# Single changes to a nanobody against a Micrococcales DUF1269 protein

The target is a DUF1269 domain-containing protein from Micrococcales; the sequence used may represent one domain of it.

Target sequence: MLGDVAFVVVELRSAYPGPPVLEPLLRQVEDGTLRVLDFLVVRRDAAEGHRITEVDGDDFSLAGLPLYAPGLISLDDVRHFLPWVPPGAVAAVILVEQRWDIRFIREVEDAGDRILATQAIPSAVANAALVATLGTSP

The binder is a 116-residue nanobody, numbered sequentially rather than by an antibody scheme.

Starting design: EVQLVESGGGLVQAGGSLRLFCAASGFTVRYQPIAWLRQAPGKRREWVALILRLGNTKYADSVKDRFTISRDNAKNTVSLQMNSLKPEDTAIYFCARISLVGKVLWGQGTQVTVSS

Folding the sequences together gives this model.
């Protein structure tokens, strides 16, 4: 079962992701707070078009960033984000699962206690509830 | 004018085989996650097979080793080869283009009936 899933779109300085993108992701993966589900690179042509470059899964594994759902990002997902990518630029489109609970759950269970439930609340629902609370006039 | 059209359904004896086709128009199937789902009478629609952007595939346990999803980029189709069919495989079969940010694009379905 997946936790919260999010897209992160990052403009790159070159045709491949380098340390400024990979090191922060690796730190989060090593901390157990997220997993990388899928990762690809898109170049937006100066005219009307784009090219997708697949990041080799073996190269990702060597960098310590395994992909947990390679291929889950679709062309429609990429096209959705293209307007944010400047013409002629290259961007990484990254799909992540936020796992706030991985280390906590592991440590509680290793200590012999039992997690009885977890429940994700969509941010839209949570924000709506917060706005309603703050908007209540005295 | 983006659509998916299923074909290849029909009546087949138990133990037989059938091949379904999903033809795409208005977009290319290349690099798109495409799924097959099915709905039996009185039941909820259930997932059957999935082919992902990279060509890797996933299957529901109930059809594993009997069904094979494949993509033909030249014909712009995705197909489902169904072998060793059972009466419980009787359903309307749908193909769908999966998108995380957008709406799922559904075909209209093709009936498969497996007689005992």
């Amino acid at each position: 079962m997946l936790g919260d899933v999010a897209f992160v779109v990052v403009e790159l300085r070159s045709a491949y992701p380098g340390p400024p993108v990979l090191e922060p992701l690796l730190r989060q993966v090593e901390d157990g707070t997220l997993r990388v589900l899928d990762f690809l690179v898109v170049r937006r042509d100066a005219a009307e078009g784009h090219r997708i470059t697949e990041v080799d899964g073996d190269d990702f594994s060597l960098a310590g960033l395994p992909l947990y759902a390679p291929g889950l990002i679709s062309l429609d997902d990429v096209r959705h984000f293209l307007p944010w990518v400047p013409p002629g630029a290259v961007a990484a489109v990254i799909l992540v699962e936020q796992r706030w609970d991985i280390r906590f759950i592991r440590e509680v269970e290793d200590a012999g206690d039992r997690i009885l439930a977890t429940q994700a609340i969509p941010s839209a629902v949570a924000n709506a509830a917060l706005v309603a609370t703050l908007g209540t006039s005295p | 004018e983006v659509q998916l059209v299923e074909s290849g359904g029909g009546l087949v004896q138990a133990g037989g085989s059938l091949r379904l086709f999903c033809a795409a128009s208005g977009f290319t199937v290349r690099y798109q996650p495409i799924a097959w789902l099915r709905q039996a009478p009185g039941k909820r629609r259930e997932w059957v097979a999935l082919i992902l952007r990279l060509g890797n595939t996933k299957y529901a346990d109930s059809v594993k080793d009997r069904f094979t999803i494949s993509r033909d980029n030249a014909k712009n189709t995705v197909s489902l080869q169904m072998n060793s069919l059972k009466p419980e495989d009787t359903a309307i079969y749908f193909c769908a283009r999966i998108s995380l940010v957008g709406k799922v694009l559904w075909g209209q379905g093709t009936q498969v009936t497996v007689s005992s």

The site on the target comprises a loop from P70 to S74, the helical residues L75, D76, D77, R79, H80 and F81, the strand residues F7, D38, L40 and L95, and E54 in another loop. All structures and binding changes here are computed from modelled interfaces, not measured. Each step makes one change to the template, the best design up to that point.

## Step 1: Q32->L

Relative to the template, predicted binding deteriorates with Q32->L. The binder's Q32, in CDR1, only grazes target S74, L75 and D76, and leucine does the same. The change removes a polar amide without gaining firm hydrophobic contact, although the contacts do not explain the loss. The template is unchanged.

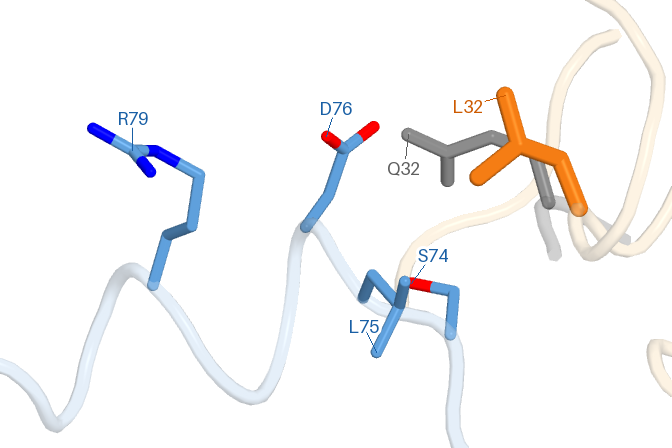
Q32->L near target S74, L75, D76 and R79, with the old side chain in gray, the new one in orange and target residues in blue. These views use one predicted model apiece and draw its polar contacts as dashes; the discussion ignores those that don't recur across predictions.

## Step 2: L100->Y

One would expect the L100->Y variant to bind more weakly than the template. In CDR3, L100 rests against target F7, L72 and L95, while its backbone hydrogen-bonds to target D77. Tyrosine keeps these contacts and also reaches target V5. The extra reach brings no benefit, perhaps because a rigid ring with a polar hydroxyl fits this hydrophobic patch poorly. Leucine stays.

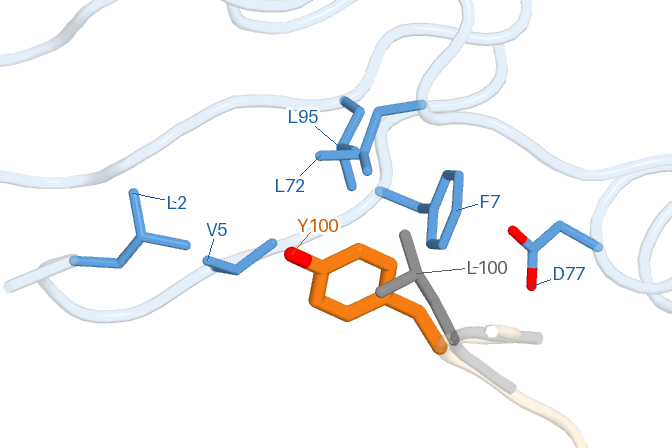
L100->Y with target L2, V5, F7, L72, D77 and L95.

## Step 3: R53->W

The binder bearing R53->W is predicted to engage the target far less tightly than the template does. R53, in CDR2, forms salt bridges with target D38 and E54 and lies against L40 and G71. It also hydrogen-bonds backbone to backbone with G71 and to the backbone of I73. The tryptophan variant cannot be placed reliably, so its contacts are unknown. A bulky neutral ring presumably cannot replace a flexible cation beside the acidic residues. The change is dropped.

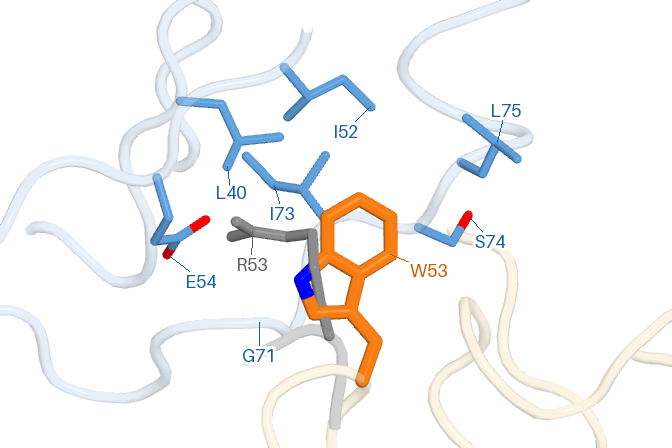
R53->W with target L40, E54, G71, I73, S74 and L75 among the residues drawn.

## Step 4: R30->K

Given R30->K, the variant is expected to roughly equal the template in binding. Neither arginine nor lysine at this CDR1 position makes lasting contact with the target. The positive charge is also conserved, so little changes at the interface. The template keeps R30.

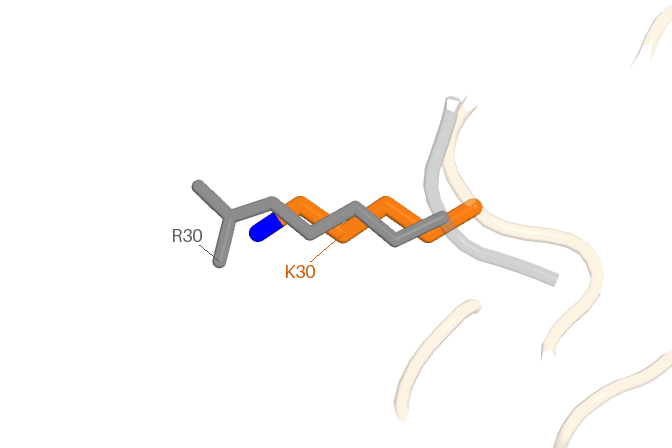
R30->K, with no target residue close enough to be drawn.

## Step 5: V101->A

V101->A is predicted to leave affinity about where it is in the template. V101, in CDR3, touches target F7, D77, H80 and F81 and makes a backbone hydrogen bond to D77. Alanine retains all of these, although binder R53 loses its contact with target L40. Valine's additional methyl groups appear to contribute little, and the backbone bond does not require them. With no gain, valine stays.

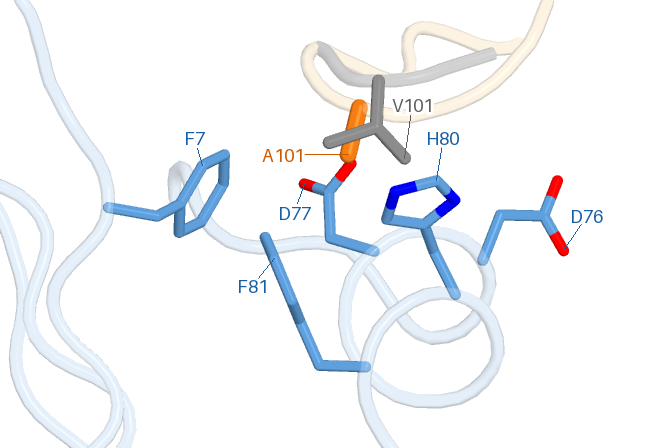
V101->A with target F7, D76, D77, H80 and F81.

## Step 6: L52->G

Benchmarked against the template, the L52->G variant ranks lower for predicted binding. The binder's L52, in CDR2, lies against target G71, whose lack of a side chain lets a neighbor approach the loop backbone closely. With binder glycine, the modelled complex is too uncertain to interpret. Removing the side chain plausibly sacrifices that contact and loosens CDR2 beside R53. The change is not kept.

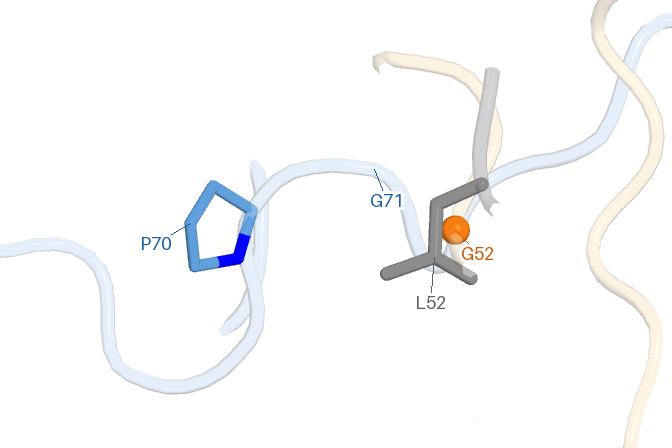
L52->G beside target P70 and G71.

## Step 7: L52->I

With L52->I, predicted binding deteriorates sharply relative to the template. Isoleucine matches leucine in size and hydrophobicity, yet no dependable arrangement emerges to show whether contact with target G71 survives. Its branch sits nearer the backbone and may disturb the local fit. Together with the glycine result, this suggests a need for leucine's particular shape. L52 remains.

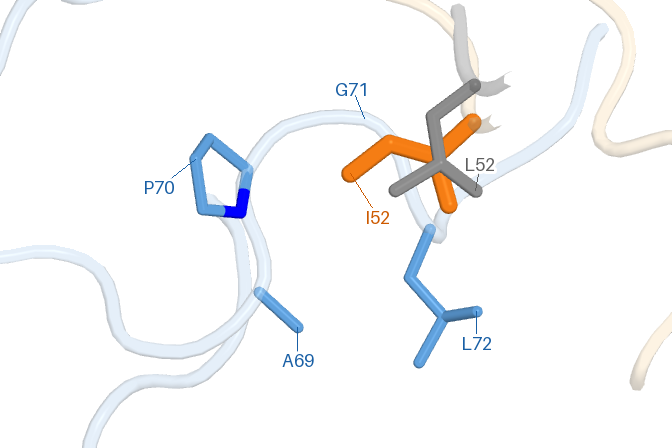
L52->I beside target A69, P70, G71 and L72.

## Step 8: R53->H

One would expect the R53->H variant to bind much more weakly than the template. Its position on the target is unresolved. Histidine can form hydrogen bonds, but it is shorter than arginine and mostly uncharged at neutral pH, making it an unlikely substitute in the salt bridges to target D38 and E54. Arginine is retained.

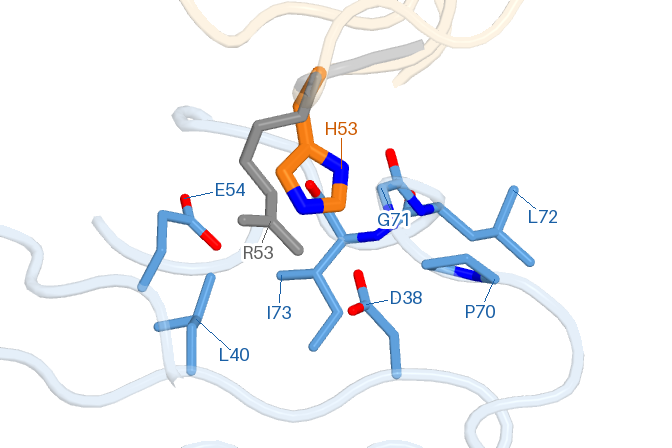
R53->H, with the variant laid onto the earlier design's pose, near target D38, L40, E54 and P70 to I73.

## Step 9: Y31->H

The binder bearing Y31->H is predicted to engage the target about as tightly as the template does. Y31, in CDR1, brushes target S74 and L75, whereas histidine settles against L75 alone. Either ring seems acceptable here, and the firmer contact brings no clear advantage. The template keeps tyrosine.

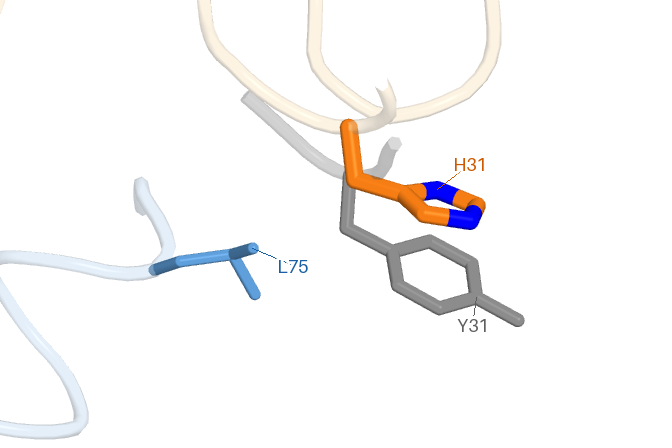
Y31->H beside target L75.

## Step 10: R53->L

Given R53->L, the variant is expected to fall far short of the template in binding. Again, no trustworthy placement is obtained. Leucine could in principle mimic the nonpolar stem of arginine against target L40, but offers nothing to the carboxylates of D38 and E54. Hydrophobicity alone appears insufficient, and the change is discarded.

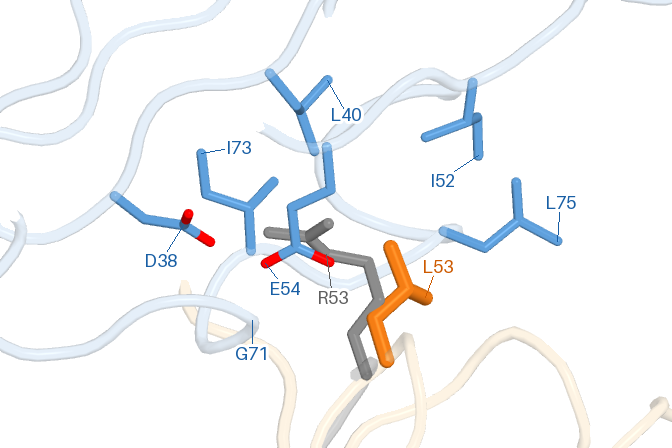
R53->L with target D38, L40, E54, G71 and I73 among the residues drawn.

## Step 11: L100->T

L100->T is predicted to reduce affinity compared with the template. Threonine keeps the contact with target F7 and the backbone bond to D77, and adds another hydrogen bond to D77. However, it no longer reaches target L72 or L95. The new polar interaction apparently does not repay the lost hydrophobic coverage, so L100 stays.

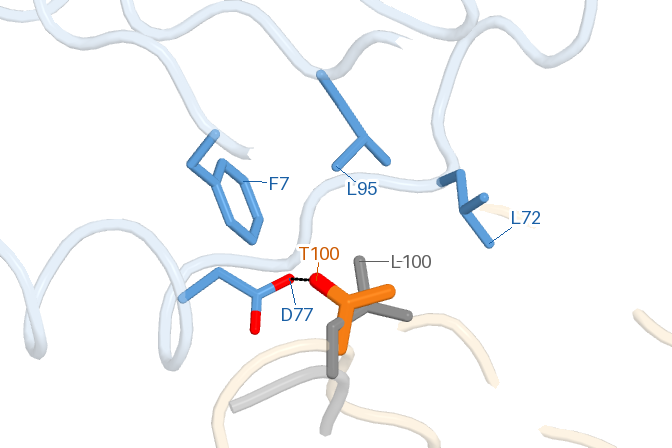
L100->T with target F7, L72, D77 and L95.

## Step 12: L100->F

Benchmarked against the template, the L100->F variant ranks lower for predicted binding. Leucine's contacts with target F7, L72 and L95 have no reliable counterpart to compare, because this complex is modelled with little certainty. Phenylalanine lacks a hydroxyl, so polarity alone is unlikely to explain why both aromatic replacements lose ground. The patch seems to prefer a medium-sized aliphatic group, and leucine is retained.

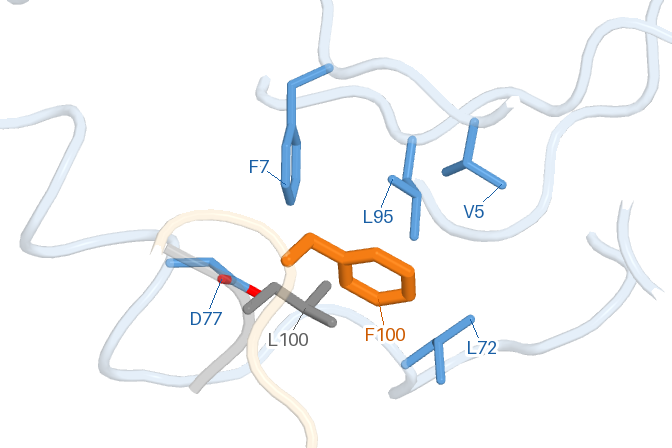
L100->F with target V5, F7, L72, D77 and L95.

## Step 13: P33->L

Relative to the template, predicted binding improves with P33->L. The binder's P33, in CDR1, contacts only target S74. Leucine keeps that contact and extends to target L72, probably burying more nonpolar surface. Replacing proline may also let the CDR1 backbone adjust. This variant becomes the template.

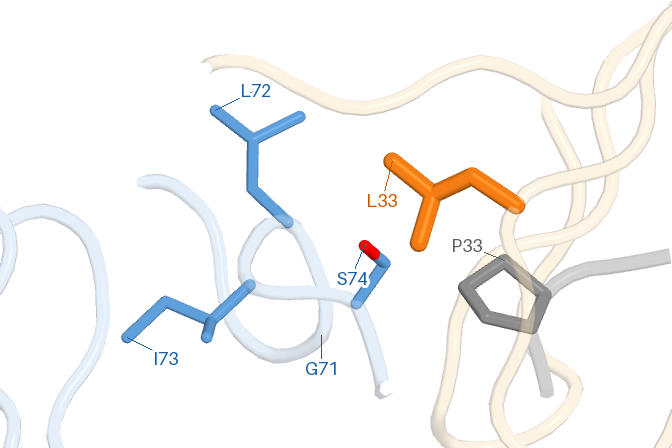
P33->L beside target G71, L72, I73 and S74.

## Step 14: Q32->L

One would expect Q32->L, now made alongside L33, to give tighter binding than the template. Glutamine only skims target S74, L75 and D76, whereas leucine now sits firmly against L75. Binder L100 also regains contact with target L72, which it had in the starting design but lacks in the L33 template.

The same change is unfavorable in step 1, and the backgrounds differ only at binder position 33. Replacing proline therefore seems to allow L32 to make a useful hydrophobic contact. The variant with both leucines becomes the template.

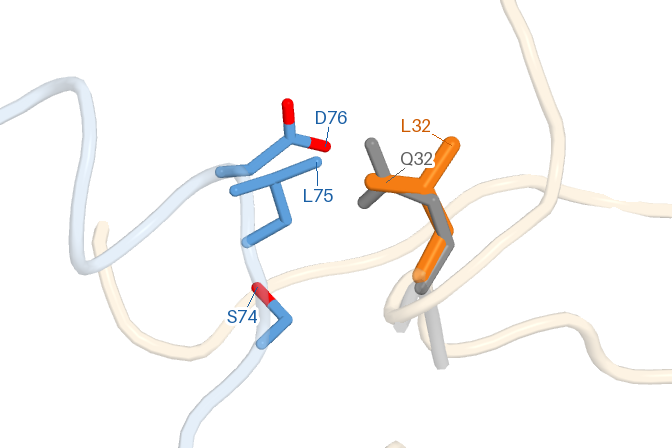
Q32->L beside target S74, L75 and D76.

## Step 15: R53->S

The binder bearing R53->S is predicted to engage the target less tightly than the template does. Serine preserves the contact with target G71 and the hydrogen bonds to the G71 and I73 backbone, and adds a further bond to the G71 backbone. It loses the salt bridges to D38 and E54, along with arginine's packing against L40 and, in this template, I73. Binder Y31 also loses its packing with target L75, and binder L54 with target P70.

The drop is milder than with tryptophan, histidine or leucine, though the different template limits that comparison. All these results are consistent with a need for arginine's charge and reach. R53 stays.

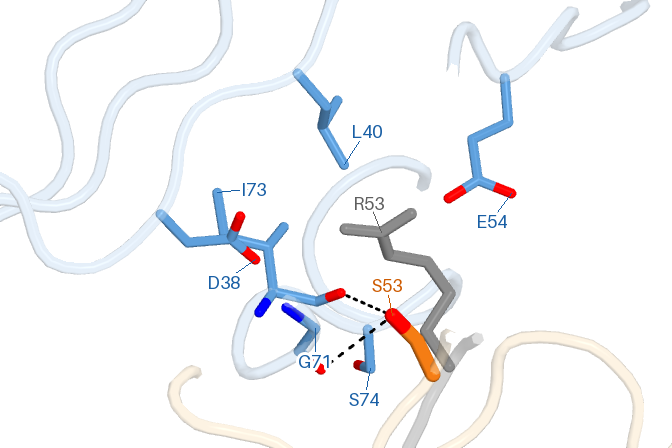
R53->S with target D38, L40, E54, G71, I73 and S74.

## The resulting design

The best design is the one from step 14, carrying P33->L and Q32->L.

Final design: EVQLVESGGGLVQAGGSLRLFCAASGFTVRYLLIAWLRQAPGKRREWVALILRLGNTKYADSVKDRFTISRDNAKNTVSLQMNSLKPEDTAIYFCARISLVGKVLWGQGTQVTVSS

Its predicted binding is far better than that of the starting design, and its interface is modelled with moderate confidence.

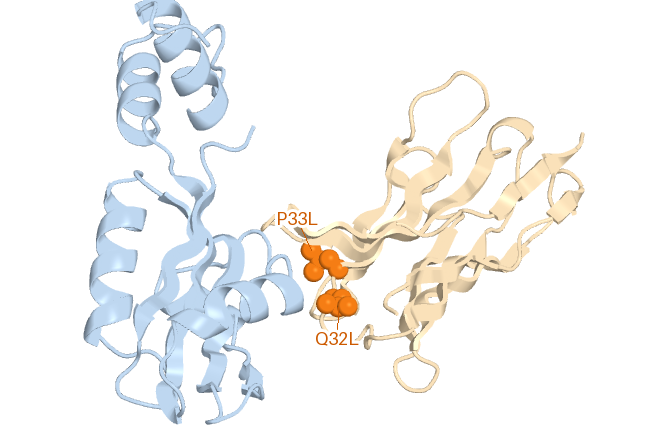
The whole final complex, with the target in pale blue, the binder in pale orange and the side chains that differ from the start as orange spheres.

## What this target wants from a binder

The predictions favor arginine at binder position 53, pairing with target D38 and E54 while hydrogen-bonding to the loop backbone. They favor leucine at 52 against target G71, and at 100 against target F7, L72 and L95. In CDR1, they favor leucine at 33 to reach target L72 and, with that in place, leucine at 32 against target L75.

Binder positions 30, 31 and 101 tolerate the single replacements tried. Binder L54 and N56 meet the target loop around P70, and binder R97 pairs with target D76 while lying close to the like-charged R79, but none of these is tested.

The models argue against neutral replacements at binder position 53, glycine or isoleucine at 52, aromatic rings or threonine at 100, and leucine at 32 while proline remains at 33.